# Shaping a helical minibinder against a SnoaL-like protein

A phenylalanine sits on a helix of our target, a SnoaL-like domain-containing protein from Mycobacteriaceae, offering its ring to a binder. The site also includes a tryptophan on a strand and several charged and polar side chains. Our candidate partner is a 63-residue minibinder. Every structure and binding outcome here is a computer prediction, and none has been measured in the lab.

Target sequence: MLILEGPADGADIVTDVMGRWKAGVDFHRPEQVAALFTEDALFQGLHPDPTRGTAAIIDYYAGQPQDLWAEFALLTCRRYTAGMIVGYLAVDFHAGTRSVTSTHLTVVLVHGSTGWHIAHYHVSLIP

Starting binder: SALEELIEFLYYRSEDIPGSFEEKREELRKLVISFSSRFPDFSEEELLEAVDAFIEFLKEENR

Predicted structure:
């Protein structure tokens, strides 16, 4: 049983999950990225239409350039329950050396039988 | 460490490149230059040298 109540806000948990997300992005491993999500996760990349489920997440990351990589900084997080943490991050997406896209990312992490997973992912552009 | 991250990157990306060691070398050399800003502790020359050394290591591992 997980006993992360009181003052722990879950920053180490968010950073760990997002570090593994970054590895999957940088290494162009769409299935490795999708495995960090719940089976029915809600996902919105840099487009207006959200999707549901890990198959769409695989397709999204498989369609990214081979030289896409990401860096992130945790801005804040809040633990709402023992099994739910919301993280707010700054994420820069690099397309090789050609461009950098600055975004804000919100993730909702939930604790399941196999650990922490992303149930909701929403990224927005910072102009 | 920066070197450990670079070696890990080369290992994972090499697994997805089909063909001979020389074909892998050629593709990894192109790819690592596209990632030059991801590995800011290394010059482009150093990145290319790291790829070449990595390929030689894989060749010896195969023996």
């Amino acid at each position: 049983m997980l006993i992360l109540e009181g003052p722990a806000d879950g920053a180490d948990i968010v950073t760990d999950v997002m570090g593994r997300w970054k590895a999957g992005v940088d290494f162009h491993r769409p299935e490795q990225v999708a495995a960090l999500f719940t089976e029915d996760a809600l996902f919105q990349g840099l487009h207006p239409d959200p999707t549901r489920g890990t198959a769409a997440i695989i397709d999204y990351y498989a369609g990214q350039p081979q030289d896409l990589w990401a860096e992130f900084a945790l801005l804040t997080c809040r633990r709402y329950t023992a099994g739910m943490i919301v993280g707010y991050l700054a994420v820069d997406f690099h397309a090789g050396t050609r461009s950098v896209t600055s975004t804000h990312l919100t993730v909702v992490l939930v604790h399941g039988s196999t650990g922490w997973h992303i149930a909701h992912y929403h990224v927005s552009l910072i102009p | 460490s920066a070197l450990e991250e670079l070696i890990e990157f080369l290992y994972y990306r090499s697994e997805d490149i089909p063909g001979s060691f020389e074909e892998k070398r050629e593709e990894l050399r192109k790819l690592v230059i596209s990632f030059s800003s991801r590995f800011p502790d290394f010059s482009e020359e150093e990145l290319l040298e790291a790829v070449d050394a990595f390929i030689e290591f894989l060749k010896e591992e195969n023996r």

The binder begins with two helices against the site. From helix 1, E8, F9, Y12 and R13 surround the target's F27, while E15 and D16 form salt bridges with the target's R29. From helix 2, S34, F35 and R38 cover the target's D67, W69 and D26. Mutations always refer to the binder. Each round is built on, and compared with, the best design so far, which we call the current lead.

Round 1. R13Y/S34A changes both helices. R13 rests against the target's F27 and hydrogen bonds to Q66 and the backbones of D26 and Q66, while S34 touches the target's D67. Basically, the pair pushes predicted binding downward. The variant has no reliable placement, so its contacts are unknown. Tyrosine probably cannot reproduce arginine's several hydrogen bonds, though losing the serine hydroxyl may matter too.

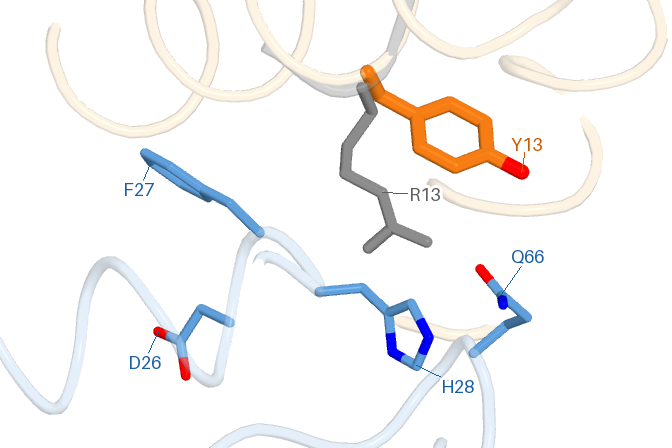
R13Y near the target's D26, F27 and Q66, with the old side chain in gray, the new one in orange and target residues in blue. The close-ups each come from a single predicted structure, whose polar contacts are dashed; a bond that most other predictions lack is treated as absent in the text.

Round 2. R13F/S34A puts a plain ring in place of the arginine that bonds to the target's D26 and Q66, and again trims the serine beside D67. Predicted affinity turns out lower, with no dependable pose. Phenylalanine's side chain cannot donate those hydrogen bonds, but S34A is shared with round 1 and could account for both results.

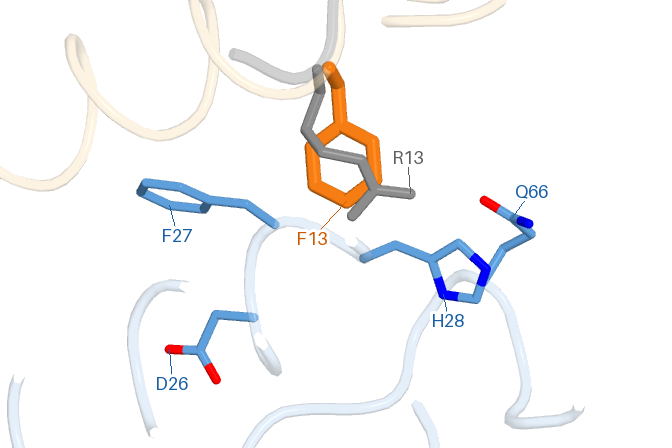
R13F beside the target's D26, F27, H28 and Q66.

Round 3. L31I/F35V brings two beta-branched residues into helix 2, where L31 grazes the target's Q66 and F35 lies against D67 and W69. The variant's computed affinity decreases, and its position on the target is uncertain. Valine may be too short to reach W69, and branching near the backbone tends to weaken helices.

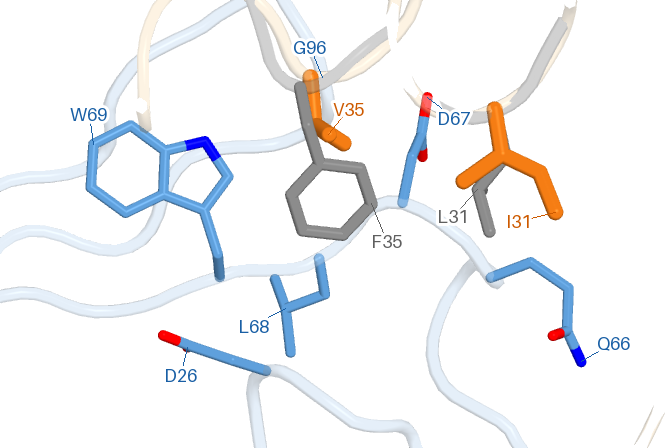
F35V and L31I with the target's Q66, D67 and W69.

Round 4. E8D/L31K shortens the glutamate that leans on the target's F27 and puts a charge in place of the leucine near Q66. In the prediction, this looks like a worse binder than the current lead, and no clear binding mode emerges. Aspartate offers less carbon surface to a ring, while lysine may be costly to bury.

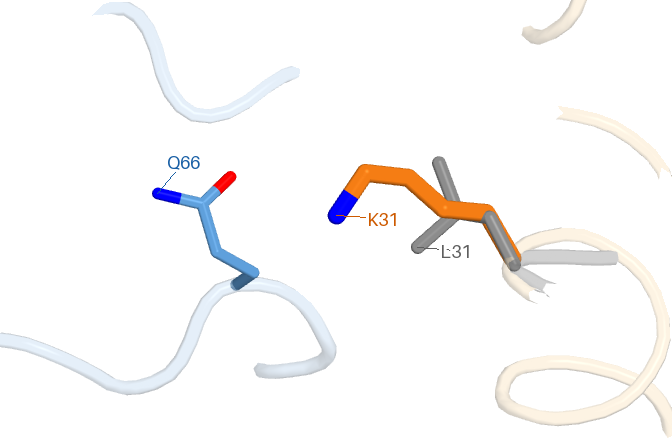
L31K next to the target's Q66.

Round 5. E8D/R13S shrinks two side chains that touch the target's F27, one of which also bonds to D26 and Q66. Introduced into the binder, the pair compromises predicted affinity. There is no trustworthy complex to inspect, but both replacements plausibly fall short of their partners.

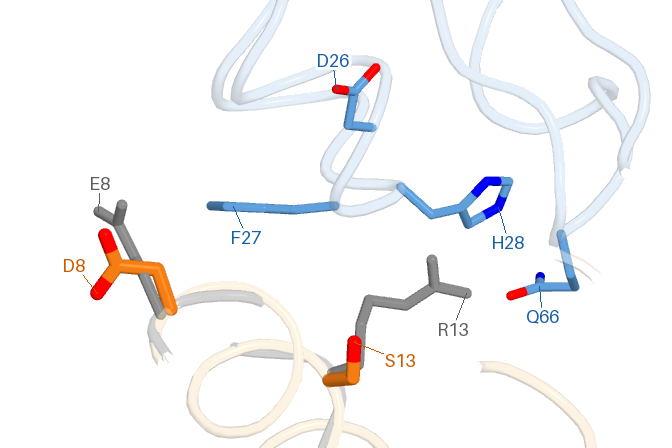
R13S and E8D around the target's D26, F27 and Q66.

Round 6. F35L/R38E alters two residues that contact the target's W69. F35 also meets D67, and R38 forms a salt bridge with D26 despite the nearby positive charge of the target's K22. Modelled binding moves downward, and the pose is unresolved. Glutamate might suit K22, but it would likely repel D26. The leucine's share of the loss is unknown.

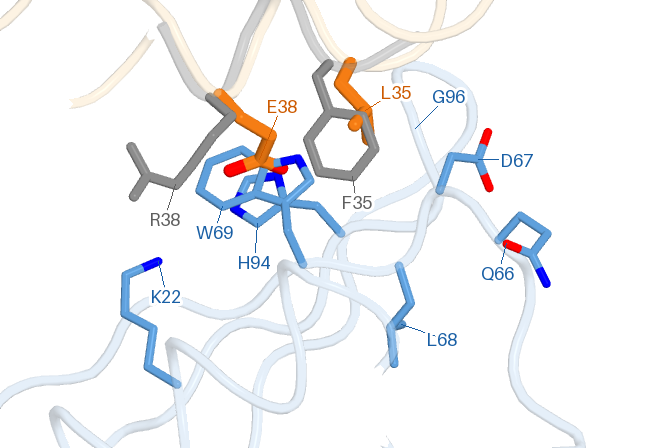
R38E and F35L facing the target's K22, D67 and W69.

Round 7. E23G/S37G places two glycines in helix 2. E23 has no lasting target contact, and S37 only brushes the target's W69, H94, G96 and T97. Predicted affinity turns out higher, and this becomes the current lead. G23 stays clear of the target, and G37 keeps just a faint touch on W69. These contacts don't explain the gain, especially as glycine usually destabilizes a helix.

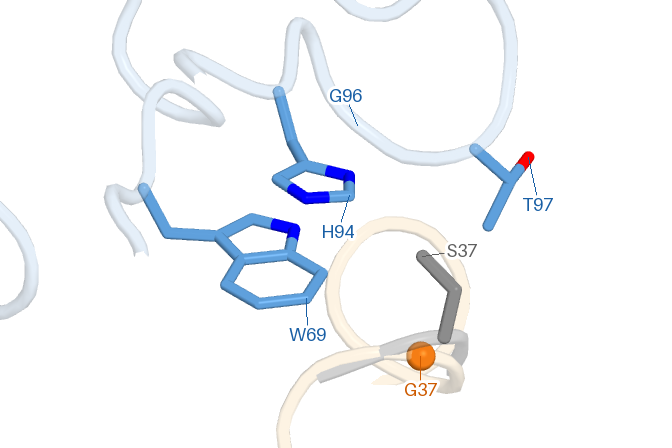
S37G near the target's W69, H94, G96 and T97.

Round 8. F9L/R38W replaces a ring that meets the target's F27 and the arginine that pairs with D26 and lies on W69. Expected affinity drops sharply, leaving no credible placement. Tryptophan cannot form the salt bridge, and leucine gives up ring-to-ring contact, so either could be responsible.

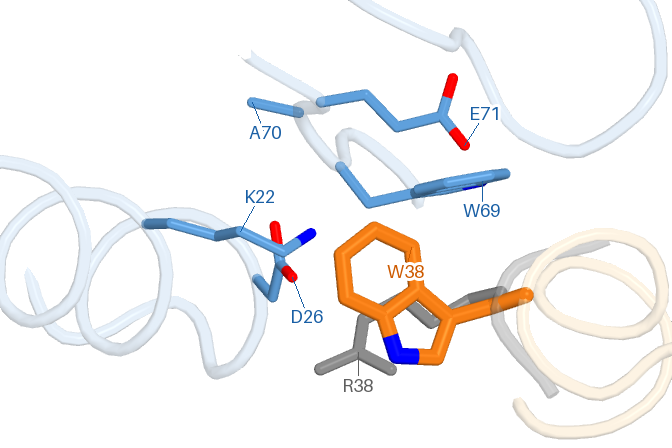
R38W among the target's K22, D26 and W69.

Round 9. E8M/F9T changes two neighbors that both press against the target's F27. The variant is predicted to be a much worse binder than the current lead, and where it would sit is unclear. Threonine is small and beta-branched, probably a poor substitute for a helical phenylalanine, and methionine evidently does not compensate.

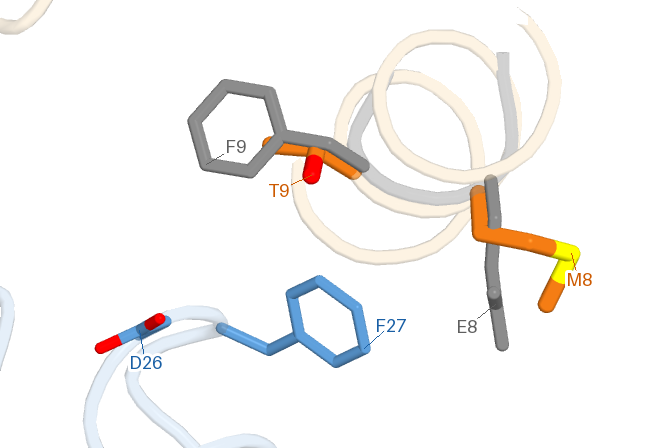
F9T and E8M beside the target's D26 and F27.

Round 10. R13Y/R38Y swaps out both interface arginines: R13, which bonds to the target's Q66 and the D26 backbone, and R38, which pairs with the charge of D26. Computed affinity is severely compromised, with no reliable pose. Removing two positive hydrogen-bond donors from around an acidic residue is a likely cause.

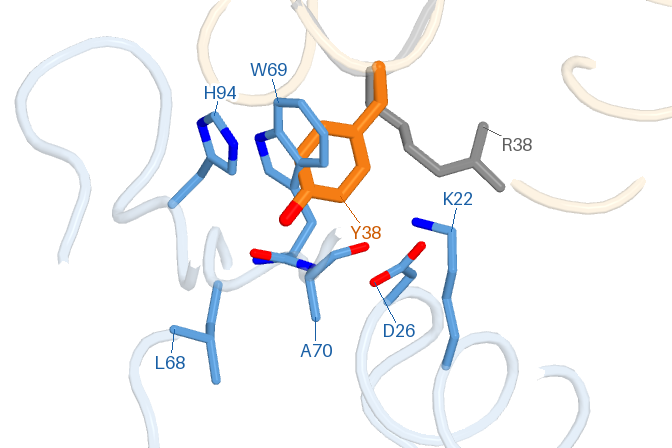
R38Y with the target's K22, D26 and W69.

Round 11. E27K/F35M reverses the charge of the binder's E27, which has no stable target contact, and replaces the ring against the target's D67 and W69. Basically, this pushes predicted binding far upward, and both mutations join the current lead. M35 keeps the same two partners, K27 stays off the target, and the binder's S34 gains a hydrogen bond to D67. Flexible methionine may let the helix settle more closely, while lysine may suit the acidic site from a distance. Their contributions cannot be separated.

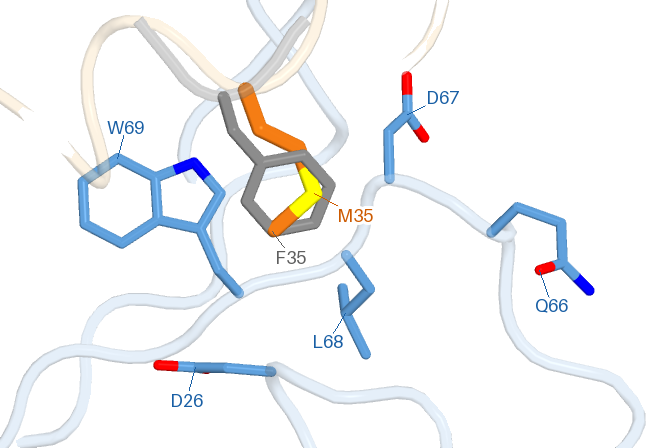
F35M against the target's D67, L68 and W69.

Round 12. E8M/F9T returns on the updated lead, where E8 and F9 still lie against the target's F27. Predicted affinity turns out far lower. This time the contacts can be read: M8 and T9 each only skim F27. That supports the idea that the pair leaves the target's ring poorly covered.

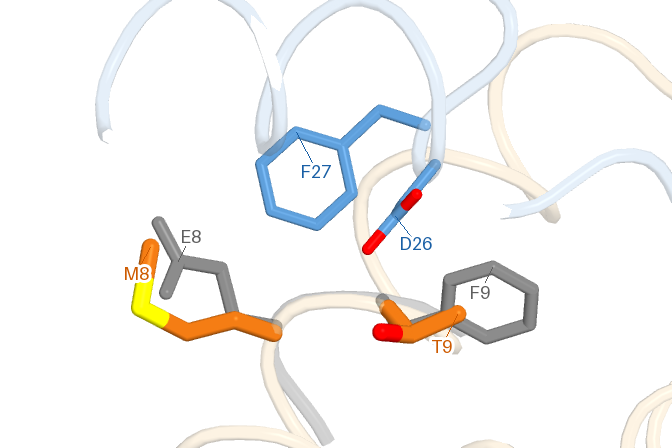
F9T and E8M near the target's D26 and F27.

Round 13. S34R/R38L removes an arginine at one position and adds one a turn away. S34 hydrogen bonds to the target's D67 and makes a backbone-to-backbone bond with T97, while R38 touches W69 and pairs with D26. Modelled affinity decreases steeply, and the binder finds no convincing position. Arginine may be too bulky at 34, and leucine cannot make the salt bridge.

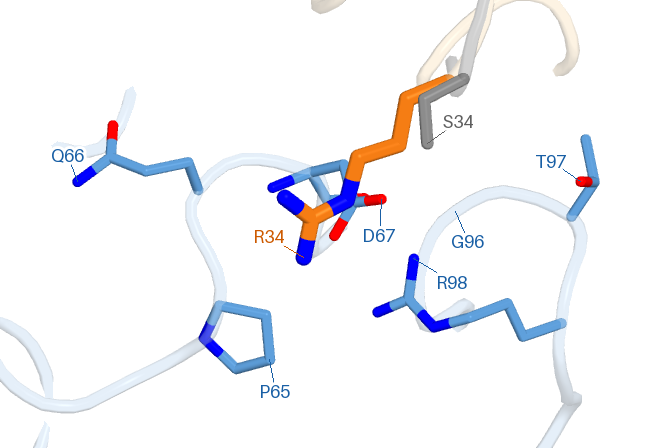
S34R by the target's D67, G96 and T97.

Round 14. F9Y/Y12W enlarges two aromatics on helix 1. Both contact the target's F27, and Y12 also lies along R29 and makes a backbone hydrogen bond to it. The variant looks like a better binder in the prediction and becomes the current lead. Y9 still meets F27, W12 meets F27 and R29, and the binder's L31 now sits firmly against Q66. Position 12 loses its hydrogen bond, R13 loses its bond to the D26 backbone, and E15 loses its salt bridge with R29. Broader ring contact and closer packing may outweigh those polar losses.

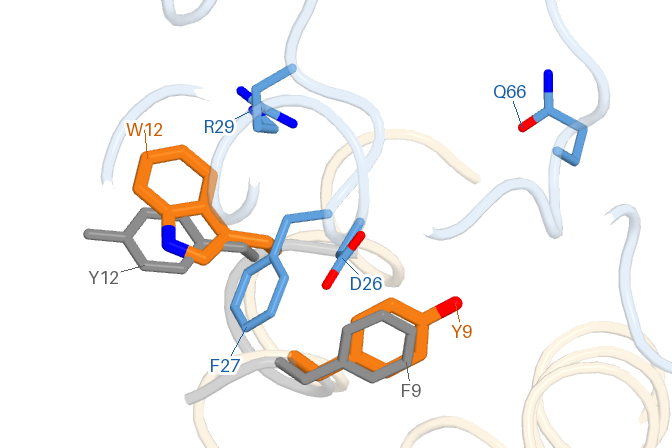
Y12W and F9Y around the target's F27 and R29.

Round 15. E8F/L31F adds two more rings, replacing E8 against the target's F27 and L31 against Q66 and D67. Predicted affinity is heavily compromised. F8 still contacts F27, while F31 keeps Q66 but loses D67. The rings may crowd an already close fit, although one lost contact hardly explains so large a drop.

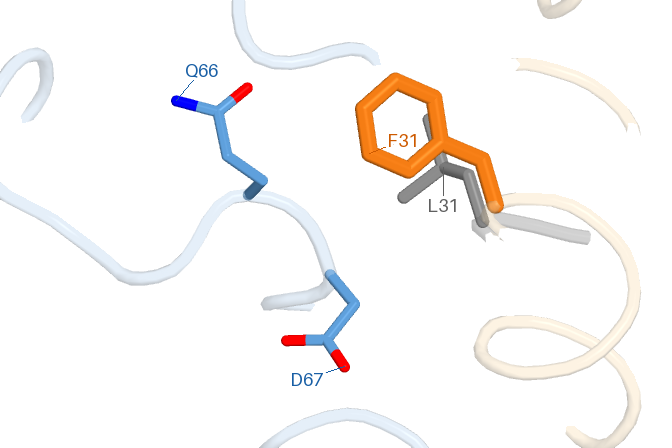
L31F beside the target's Q66 and D67.

Round 16. S34Q/M35R changes the serine bonded to the target's D67 and T97 and the methionine lying on D67 and W69. Computed binding goes far downward, with no dependable pose. Both newcomers could in principle bond to D67, but glutamine may not fit serine's space, and arginine puts a charge where nonpolar side chains have sat.

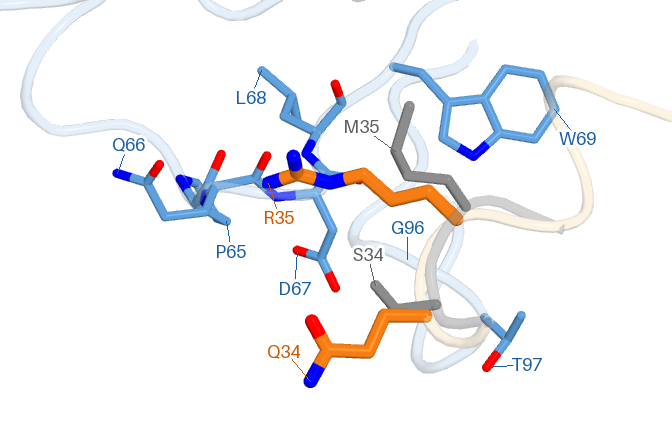
M35R and S34Q near the target's D67, W69 and T97.

Round 17. R13W/L31R replaces two neighbors of the target's Q66. R13 now touches H28 and bonds to both the side chain and backbone of Q66, and L31 rests on Q66 and D67. Expected affinity turns out much lower. W13 holds no consistent target contact, and R31 keeps only Q66. Losing R13's hydrogen bonds is a likely contributor, in line with every other replacement tried there.

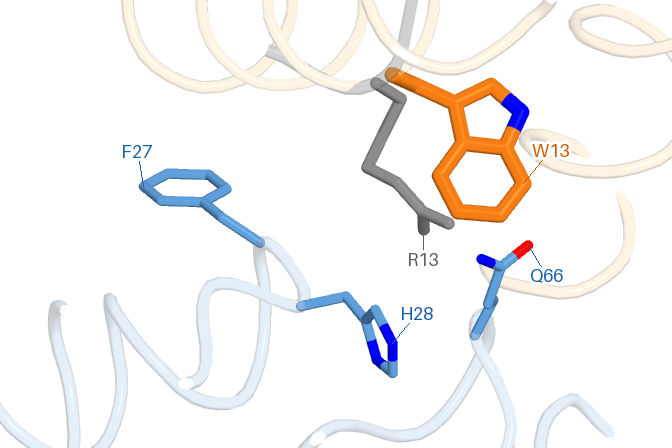
R13W with the target's F27, H28 and Q66.

Round 18. S34L/M35F puts leucine in place of the serine bonded to the target's D67 and T97, and restores phenylalanine against D67 and W69. Predicted affinity decreases greatly, and the placement is uncertain. Leucine cannot make serine's side-chain hydrogen bond, and the ring may undo part of round 11's gain.

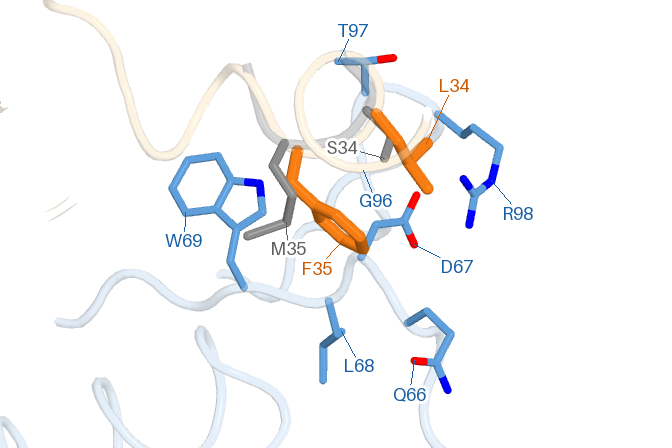
M35F and S34L facing the target's D67, W69 and T97.

The best design overall is the lead from round 14, carrying F9Y/Y12W/E23G/E27K/F35M/S37G. It has a confidently modelled interface and is predicted to bind far better than the starting design.

Final binder: SALEELIEYLYWRSEDIPGSFEGKREKLRKLVISMSGRFPDFSEEELLEAVDAFIEFLKEENR

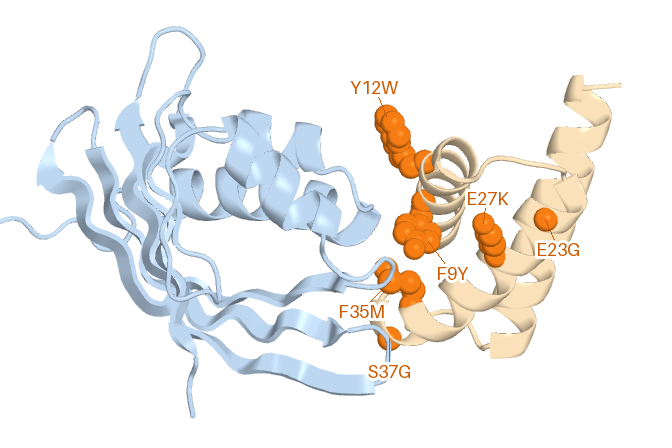
The whole final complex, with the target in pale blue, the binder in pale orange and side chains that differ from the start as orange spheres.

So what does this target want from a binder? Mutations always came in pairs, so preferences at single positions are inferences. On helix 1, the predictions favor covering the target's F27 with E8 and large aromatics, Y9 and W12. The target's R29 lies against W12 and pairs with D16, a position never varied. They also favor arginine at 13, hydrogen bonding to the target's Q66.

On helix 2, the predictions favor leucine at 31 against the target's Q66 and D67, and a small serine at 34 that bonds to D67 and lies close to the T97 backbone. Position 35 appears to suit flexible, nonpolar methionine against W69, and position 38 an arginine that reaches both W69 and the charge of D26. G23, K27 and G37 belong to the favored design but contribute little or no direct contact.

The predictions argue against replacing either interface arginine, shrinking the side chains around F27, putting a charge or a ring at 31, or adding bulk at 34. Larger rings fare well at 9 and 12, where the binder is already aromatic, but every variant that adds one elsewhere is predicted to bind worse.